Engineer: The site on this tetratricopeptide repeat protein from Verrucomicrobiota mixes aromatic rings, histidines, arginines and an aspartate, nearly all on helices. A binder has to cover the rings while accommodating the charges beside them. Ours is a 78-residue minibinder.

Target: MTTEELAQSAITEETPPANISPELHSLWLAKSGRWEEAHNLCSSISDPDGAWIHAYLHREEGDLPNARYWYHRAGRTEPASTVILEEEWRTITSHFLSRG

Starting binder: MSIKEKLEKMLKIIEELKAIKKNPGGEDTKEYRRLKDRLYFIIIAIDSGEDEEEDEDDEYYRYKYPDIREFVERFIFP

Predicted complex (target, then binder):
Amino acid sequence: MTTEELAQSAITEETPPANISPELHSLWLAKSGRWEEAHNLCSSISDPDGAWIHAYLHREEGDLPNARYWYHRAGRTEPASTVILEEEWRTITSHFLSRG
Amino acid sequence: MSIKEKLEKMLKIIEELKAIKKNPGGEDTKEYRRLKDRLYFIIIAIDSGEDEEEDEDDEYYRYKYPDIREFVERFIFP
């Protein structure tokens, strides 16, 4: 499946595609506008993967101190201010799609 | 700065954050965000091993750090 297919299902469907990883499930929930559910799910995912999604969620809501903390936990550099949320979501989602 | 001094600063900042959080809308203030940033930079310094001096109490404070870190994650950076 592609990032575009996952994004589209998050807009049109009430449930995520079958057989996706917890990481992709959390990202699907984020794209669906279900922030609290996405946050709860990523919090149960091990470092560094869960932490990366966690950082994105806090950047999306505008809690930049929290976002920076979770980027640190993920071992990743905070995106440049010119990277819009949609671009980062696609980067993270493509990462987890390529891993399975 | 030693890990003892860093942890003492962390604990002081945590108390300041708790006090601000008691006020309605306190978490949305510039002061609250500034203190969270200060806390974050101390955490980076500890996690990267930037302790410039060894103190005779360092072993105890390294032992306590995970507990303080867990509280910070749960209640400051949830």

Analyst: The structures are computed, so every effect on binding is a prediction rather than a measurement. At the start, the binder's second helix lies across target Pro65, Arg68, Tyr69 and His72. Its third helix also meets target Tyr69, and its final residue hydrogen-bonds through the backbone to target His39, His54, His58 and Asn66.

Engineer: Does binding survive p.Lys22Ala + p.Phe77Leu intact?

Analyst: No, it is predicted to weaken. Binder Lys22, in the first helix, has no lasting target contact. Phe77, in the third, rests against target Pro65, Asn66 and Tyr69, with a backbone hydrogen bond to Trp70. The mutant has no reliable docked position, so its contacts cannot explain the loss.

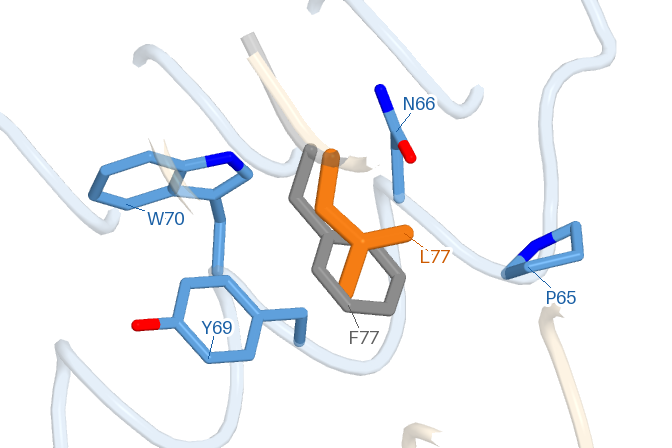
Binder p.Phe77Leu near target Pro65, Asn66, Tyr69 and Trp70, with the old side chain gray, the new one orange and target residues blue. These views use one predicted model apiece and draw its polar contacts as dashes; the description keeps to bonds found in a majority of the models.

Engineer: Does p.Arg69Gln + p.Phe77Leu tend to improve or spoil binding?

Analyst: It tends to spoil it badly in the predictions. Binder Arg69, in the third helix, lies against target Tyr69 and hydrogen-bonds to it, though close to the like charge of target Arg73. Glutamine removes that charge, but the mutant's placement is uncertain, and neither replacement can be blamed alone.

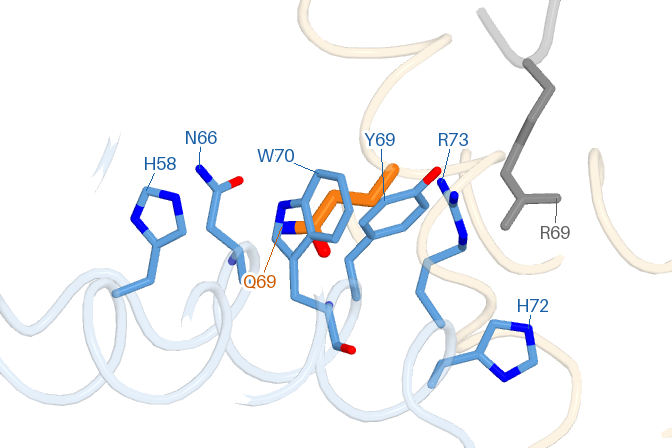
Binder p.Arg69Gln, overlaid on the earlier pose, with target residues including Tyr69 and Arg73.

Engineer: Would p.Lys9Leu + p.Tyr40Pro + p.Phe41Asp + p.Pro78Asn likely compromise the binder's hold?

Analyst: Unlikely; the modelled hold tightens, making this the best design so far. In the binder's second helix, Tyr40 covered target Arg68, Tyr69 and His72, whereas the compact Pro40 meets Pro65 and Tyr69. Binder Asp41 forms a salt bridge with target Arg68, where phenylalanine had no stable contact. Binder Asp37 gives up its own bridge to that arginine and sits near target Asp63.

At the binder's end, Asn78 only grazes target Asn66, without proline's backbone bonds. Leu9, in the first helix, stays off the interface. The new bridge may help, but all four replacements carry forward with the credit unassigned.

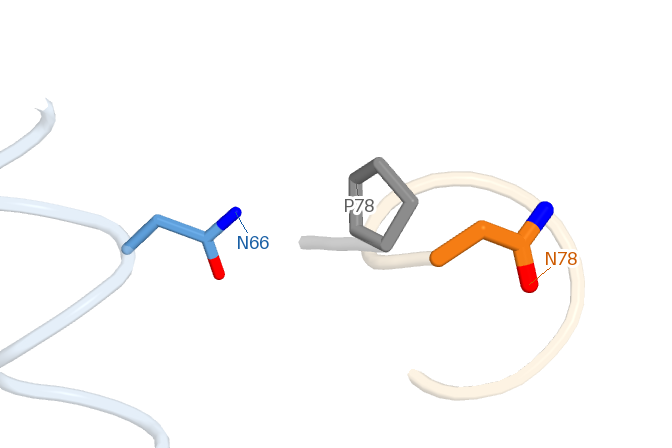
Binder p.Pro78Asn beside target Asn66.

Engineer: Does p.Pro40Glu compromise recognition of the target?

Analyst: Yes, predicted recognition is severely compromised. Binder Pro40 sits against the rings of target Pro65 and Tyr69, and the glutamate mutant finds no convincing fit. A carboxylate there would probably shed water without adequate compensation.

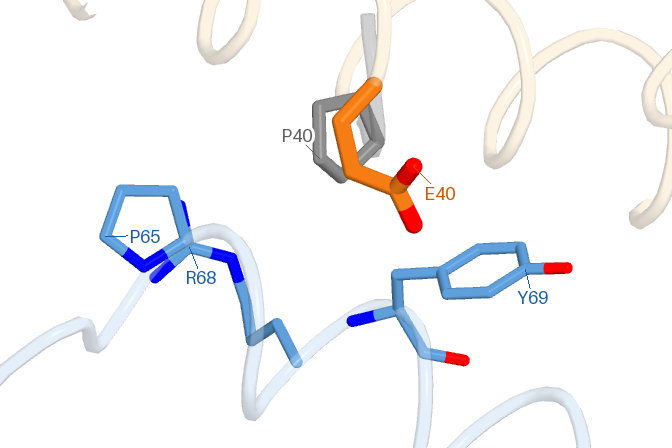
Binder p.Pro40Glu, overlaid on the earlier pose, with target Pro65, Arg68 and Tyr69.

Engineer: Does binding survive p.Pro40Asp intact?

Analyst: No, computed binding weakens sharply, again without a dependable pose. Shortening the acid is no remedy, which suggests that negative charge suits this spot poorly, especially between binder Asp37 and Asp41.

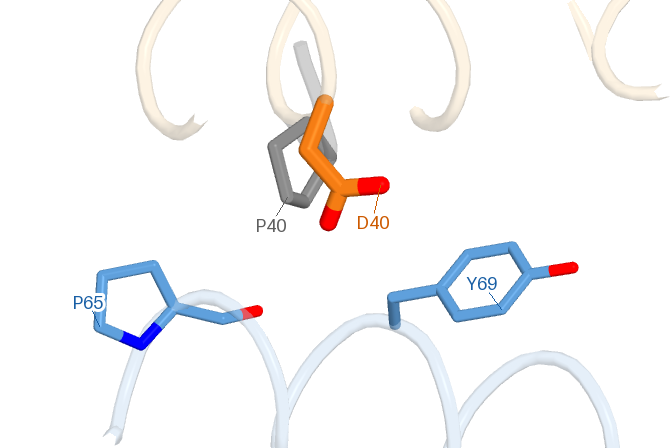
Binder p.Pro40Asp, overlaid on the earlier pose, with target Pro65 and Tyr69.

Engineer: Which way does p.Ile44Gln tend to move binding?

Analyst: It is predicted to spoil it greatly. Binder Ile44, in the second helix, lies against target His72. The mutant cannot be placed reliably; a flexible, polar amide is presumably a poor substitute for branched hydrocarbon against that ring.

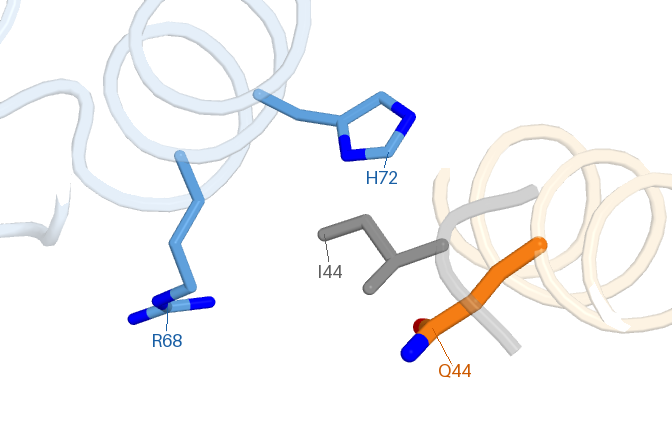
Binder p.Ile44Gln near target Arg68 and His72.

Engineer: Would p.Asp41Tyr + p.Ile43Thr likely loosen the hold?

Analyst: Yes, the expected hold is far weaker. Tyrosine cannot reproduce binder Asp41's salt bridge to target Arg68. Threonine makes binder position 43, a second-helix residue just brushing target His72, smaller and more polar. No trustworthy pose emerges, and either replacement could be responsible.

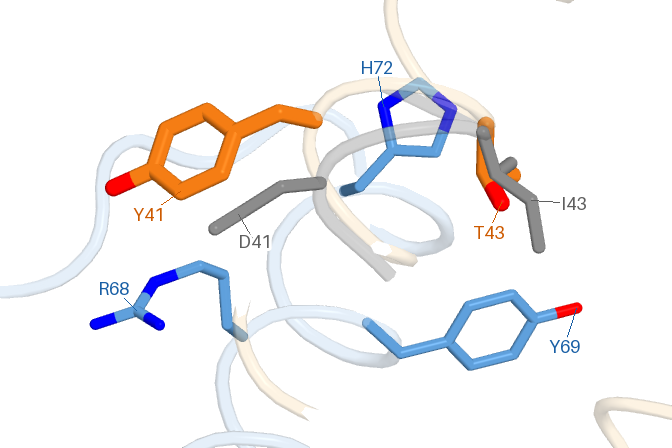
Binder p.Asp41Tyr and p.Ile43Thr near target Arg68, Tyr69 and His72.

Engineer: Does p.Pro40Leu + p.Phe77His compromise recognition?

Analyst: Yes, heavily, according to the prediction. Both original binder residues touch target Tyr69, and Pro40 also touches Pro65. Leucine adds bulk and histidine adds polarity, so either might disturb that packing, but the docking is too uncertain to say.

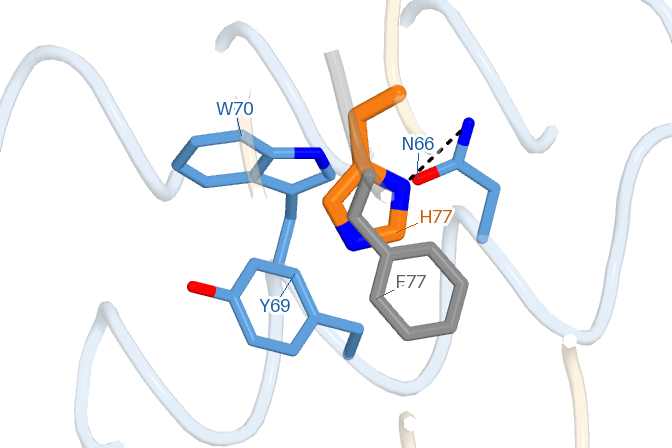
Binder p.Phe77His near target Asn66, Tyr69 and Trp70.

Engineer: Does binding come through p.Asp41Tyr + p.Ile44Val intact?

Analyst: No, modelled binding weakens. The binder again loses the acid paired with target Arg68, while valine offers one carbon less to target His72. The mutant has no settled placement. Both Tyr41 mutants fare worse, which is consistent with a useful salt bridge, though neither tests it alone.

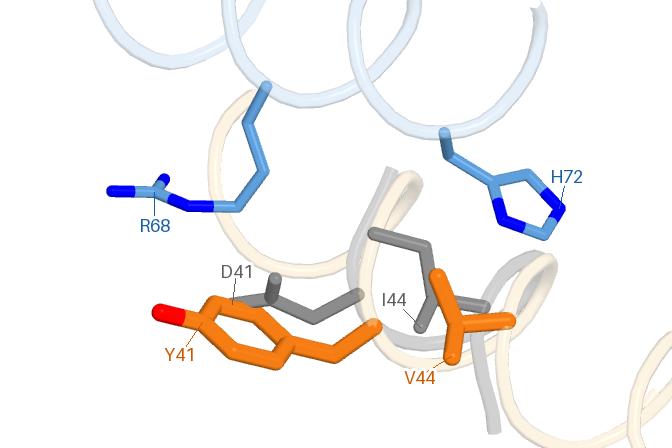
Binder p.Asp41Tyr and p.Ile44Val near target Arg68 and His72.

Engineer: Does p.Asp37Tyr + p.Ile44Pro tend to help or harm binding?

Analyst: It tends to harm it greatly in the computed result. Binder Asp37 touches target Pro65 near Asp63, and Ile44 covers target His72. No credible complex results. Tyrosine may crowd the site, or another proline may distort the second helix by removing a backbone hydrogen-bond donor.

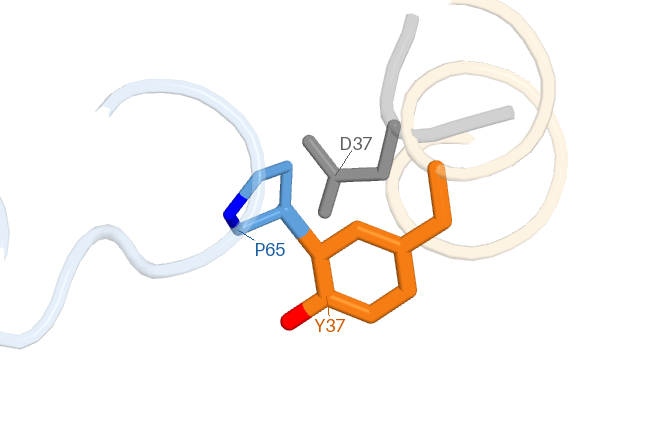
Binder p.Asp37Tyr near target Pro65.

Engineer: Would p.Phe77Leu alone likely compromise the hold?

Analyst: Unlikely; the predicted hold tightens greatly, and this becomes the best design so far. Binder Phe77 was by now touching only target Tyr69. Leucine keeps that contact and adds packing and a backbone hydrogen bond to target Asn66. Binder Lys36 also gains a salt bridge to target Asp63, and binder Glu73 settles against target Trp70, although binder Arg69 comes near target Arg73.

The smaller side chain may let the third helix seat better. This same replacement appeared in two weaker mutants of the starting design, so its effect may depend on context, or its partners may have masked it.

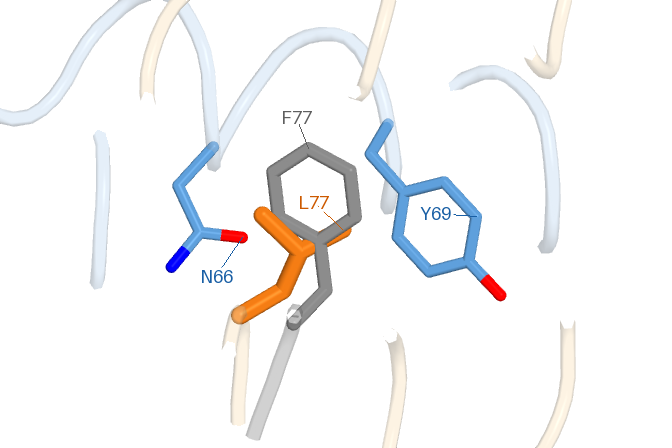
Binder p.Phe77Leu with target Asn66 and Tyr69.

Engineer: Does p.Asp37Val compromise recognition?

Analyst: Yes, predicted recognition falls steeply. Valine keeps the contact with target Pro65 and removes the like-charge pairing with target Asp63. Binder Leu77 and Asn78 even gain backbone bonds to target Trp70 and Asn66, respectively, though Asn78 loses one it now has to target His54. These contacts do not readily explain so large a drop.

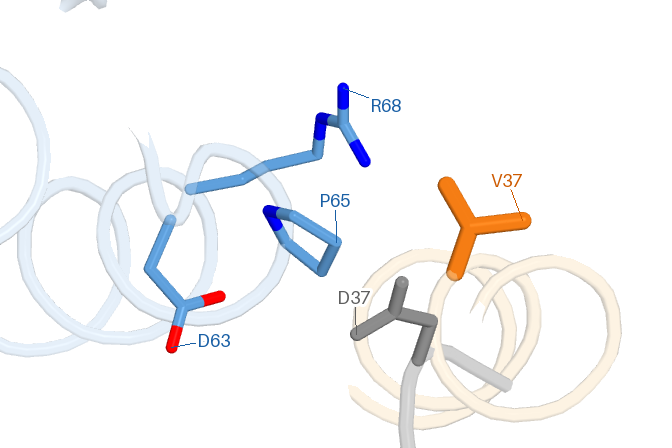
Binder p.Asp37Val with target Asp63, Pro65 and Arg68.

Engineer: Does binding survive p.Asn23Gln intact?

Analyst: Yes, it is expected to stay about the same. Binder position 23 lies in a loop, and neither amide engages the target consistently. The design keeps asparagine.

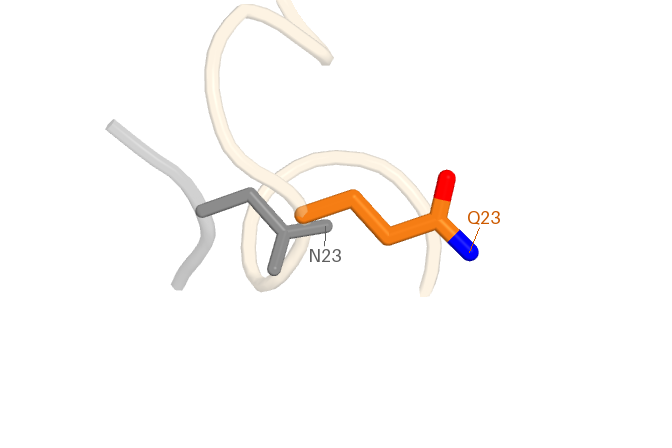
Binder p.Asn23Gln, with no target residue close enough to draw.

Engineer: Does p.Asp37Thr + p.Pro40Ile + p.Asp55Glu + p.Tyr61Leu tend to improve or spoil binding?

Analyst: It tends to spoil it in the prediction. Binder Thr37 only skims target Pro65 and Arg68, while Ile40 retains proline's contacts and adds target Arg68. Binder Glu73 loses its packing against target Trp70. Binder positions 55, in a loop, and 61, in the third helix, remain off the interface. No single cause can be separated out.

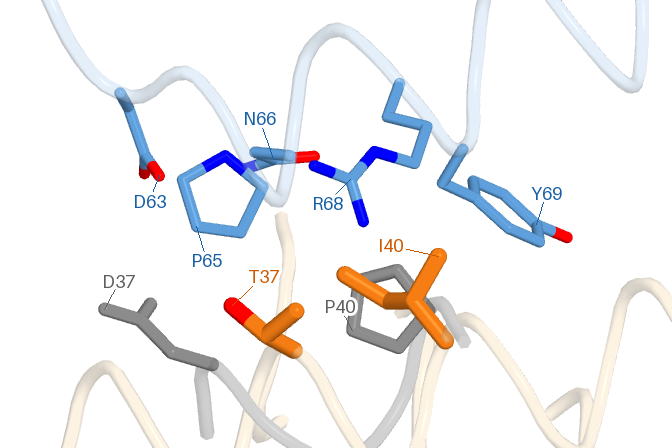
Binder p.Asp37Thr and p.Pro40Ile with target Asp63, Pro65, Asn66, Arg68 and Tyr69.

Engineer: Would p.Arg33Lys + p.Asp37Val likely compromise the hold?

Analyst: Yes, the modelled hold is much weaker. Neither basic residue at binder position 33, in the second helix, keeps a target contact here. Val37 again touches target Pro65, and binder Asn78 again loses its bond to target His54. Valine alone already gives a large loss, and lysine does not rescue it.

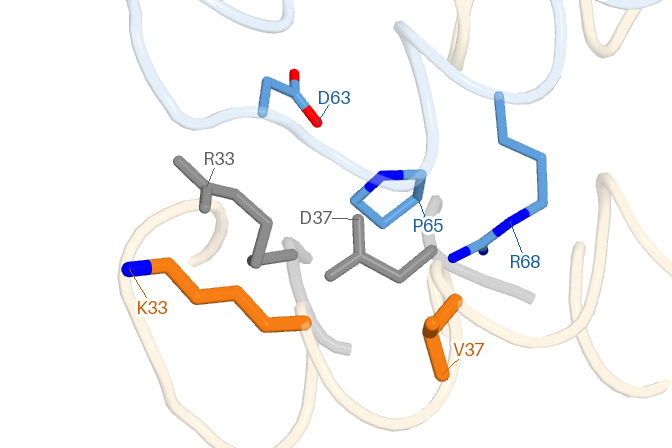
Binder p.Arg33Lys and p.Asp37Val with target Asp63, Pro65 and Arg68.

Engineer: Does p.Ser48Leu + p.Arg69Gln compromise recognition?

Analyst: No, predicted recognition improves, and both carry forward in the best design so far. Binder Ser48, in the second helix, had no steady partner, whereas leucine reaches target His72. Binder Gln69 hydrogen-bonds to target Tyr69 and removes the positive charge near target Arg73. Added ring coverage and reduced repulsion are both plausible contributors, but neither is isolated.

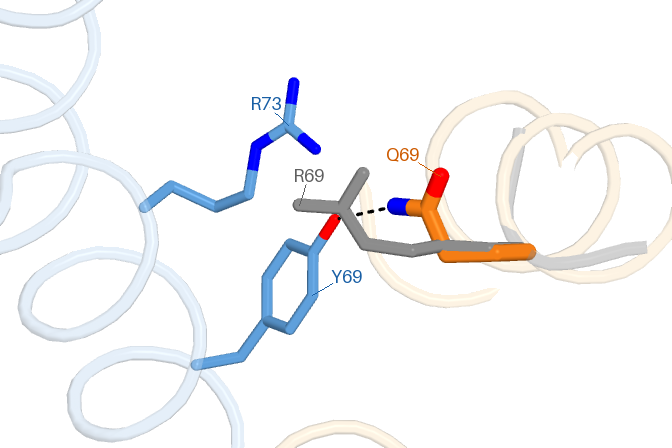
Binder p.Arg69Gln with target Tyr69 and Arg73.

Engineer: Does binding survive p.Pro40Val intact?

Analyst: Yes, computed binding is roughly unchanged. Valine keeps target Tyr69 and trades Pro65 for Arg68. Binder Arg33 and Lys36 pick up target Pro65, while binder Ile44 loses contact with target Arg68 and Leu77 loses its bond to target Asn66. The exchanges seem to balance, suggesting that a compact, nonpolar side chain is enough. Proline stays.

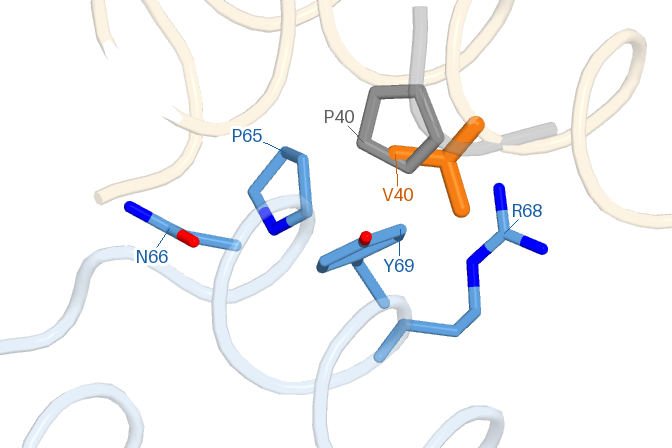
Binder p.Pro40Val with target Pro65, Asn66, Arg68 and Tyr69.

Engineer: Does p.Gly49Val tend to improve or spoil binding?

Analyst: It is predicted to spoil it severely. Neither residue has a stable target contact from this loop just after the binder's second helix, yet distant binder Asn78 loses its backbone bonds to target His39 and His54. Glycine may allow a turn that valine resists, shifting the binder, though that is an inference.

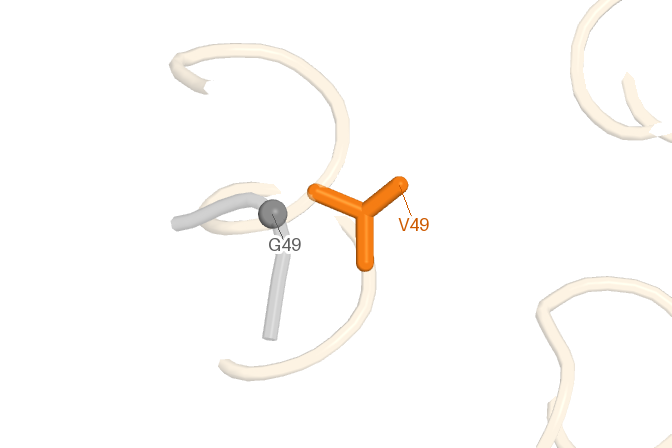
Binder p.Gly49Val, with no target residue close enough to draw.

Engineer: Which design is best overall?

Analyst: The one carrying p.Lys9Leu + p.Tyr40Pro + p.Phe41Asp + p.Ser48Leu + p.Arg69Gln + p.Phe77Leu + p.Pro78Asn. Its predicted binding is far better than the start's, and its interface is modelled with confidence.

Final binder: MSIKEKLELMLKIIEELKAIKKNPGGEDTKEYRRLKDRLPDIIIAIDLGEDEEEDEDDEYYRYKYPDIQEFVERFILN

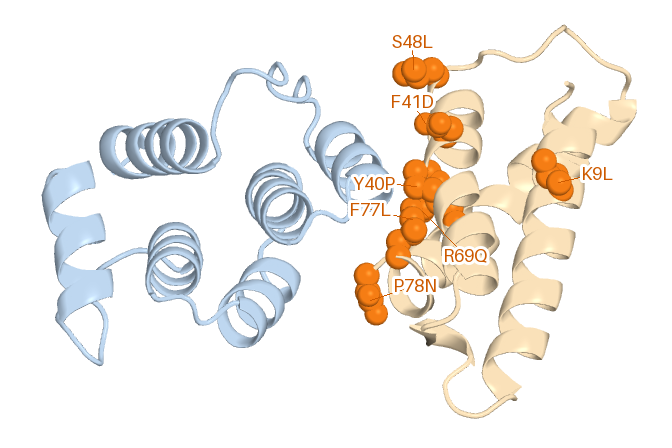
The final complex, with the target pale blue, the binder pale orange and side chains that differ from the start as orange spheres.

Engineer: What does this target want from a binder?

Analyst: The predictions favor nonpolar cover for its rings. On the binder, that means proline or valine at 40, Ile43 and Leu77 around target Tyr69, with Ile44 and Leu48 against target His72. Leu77 is the clearest individual gain.

Around that core, the favored design has matched polar partners. Binder Lys36 pairs with target Asp63, Asp41 with target Arg68, and Glu73 with target Arg73. Binder Asp47 hydrogen-bonds to target His72, neutral Gln69 to target Tyr69, and the Asn78 backbone to target His39, His54 and His58.

The predictions argue against acids at binder position 40, glutamine at 44, and valine at 37 or 49. They favor keeping binder Asp37 despite its like-charged neighbor, and Gly49 despite its lack of steady target contact.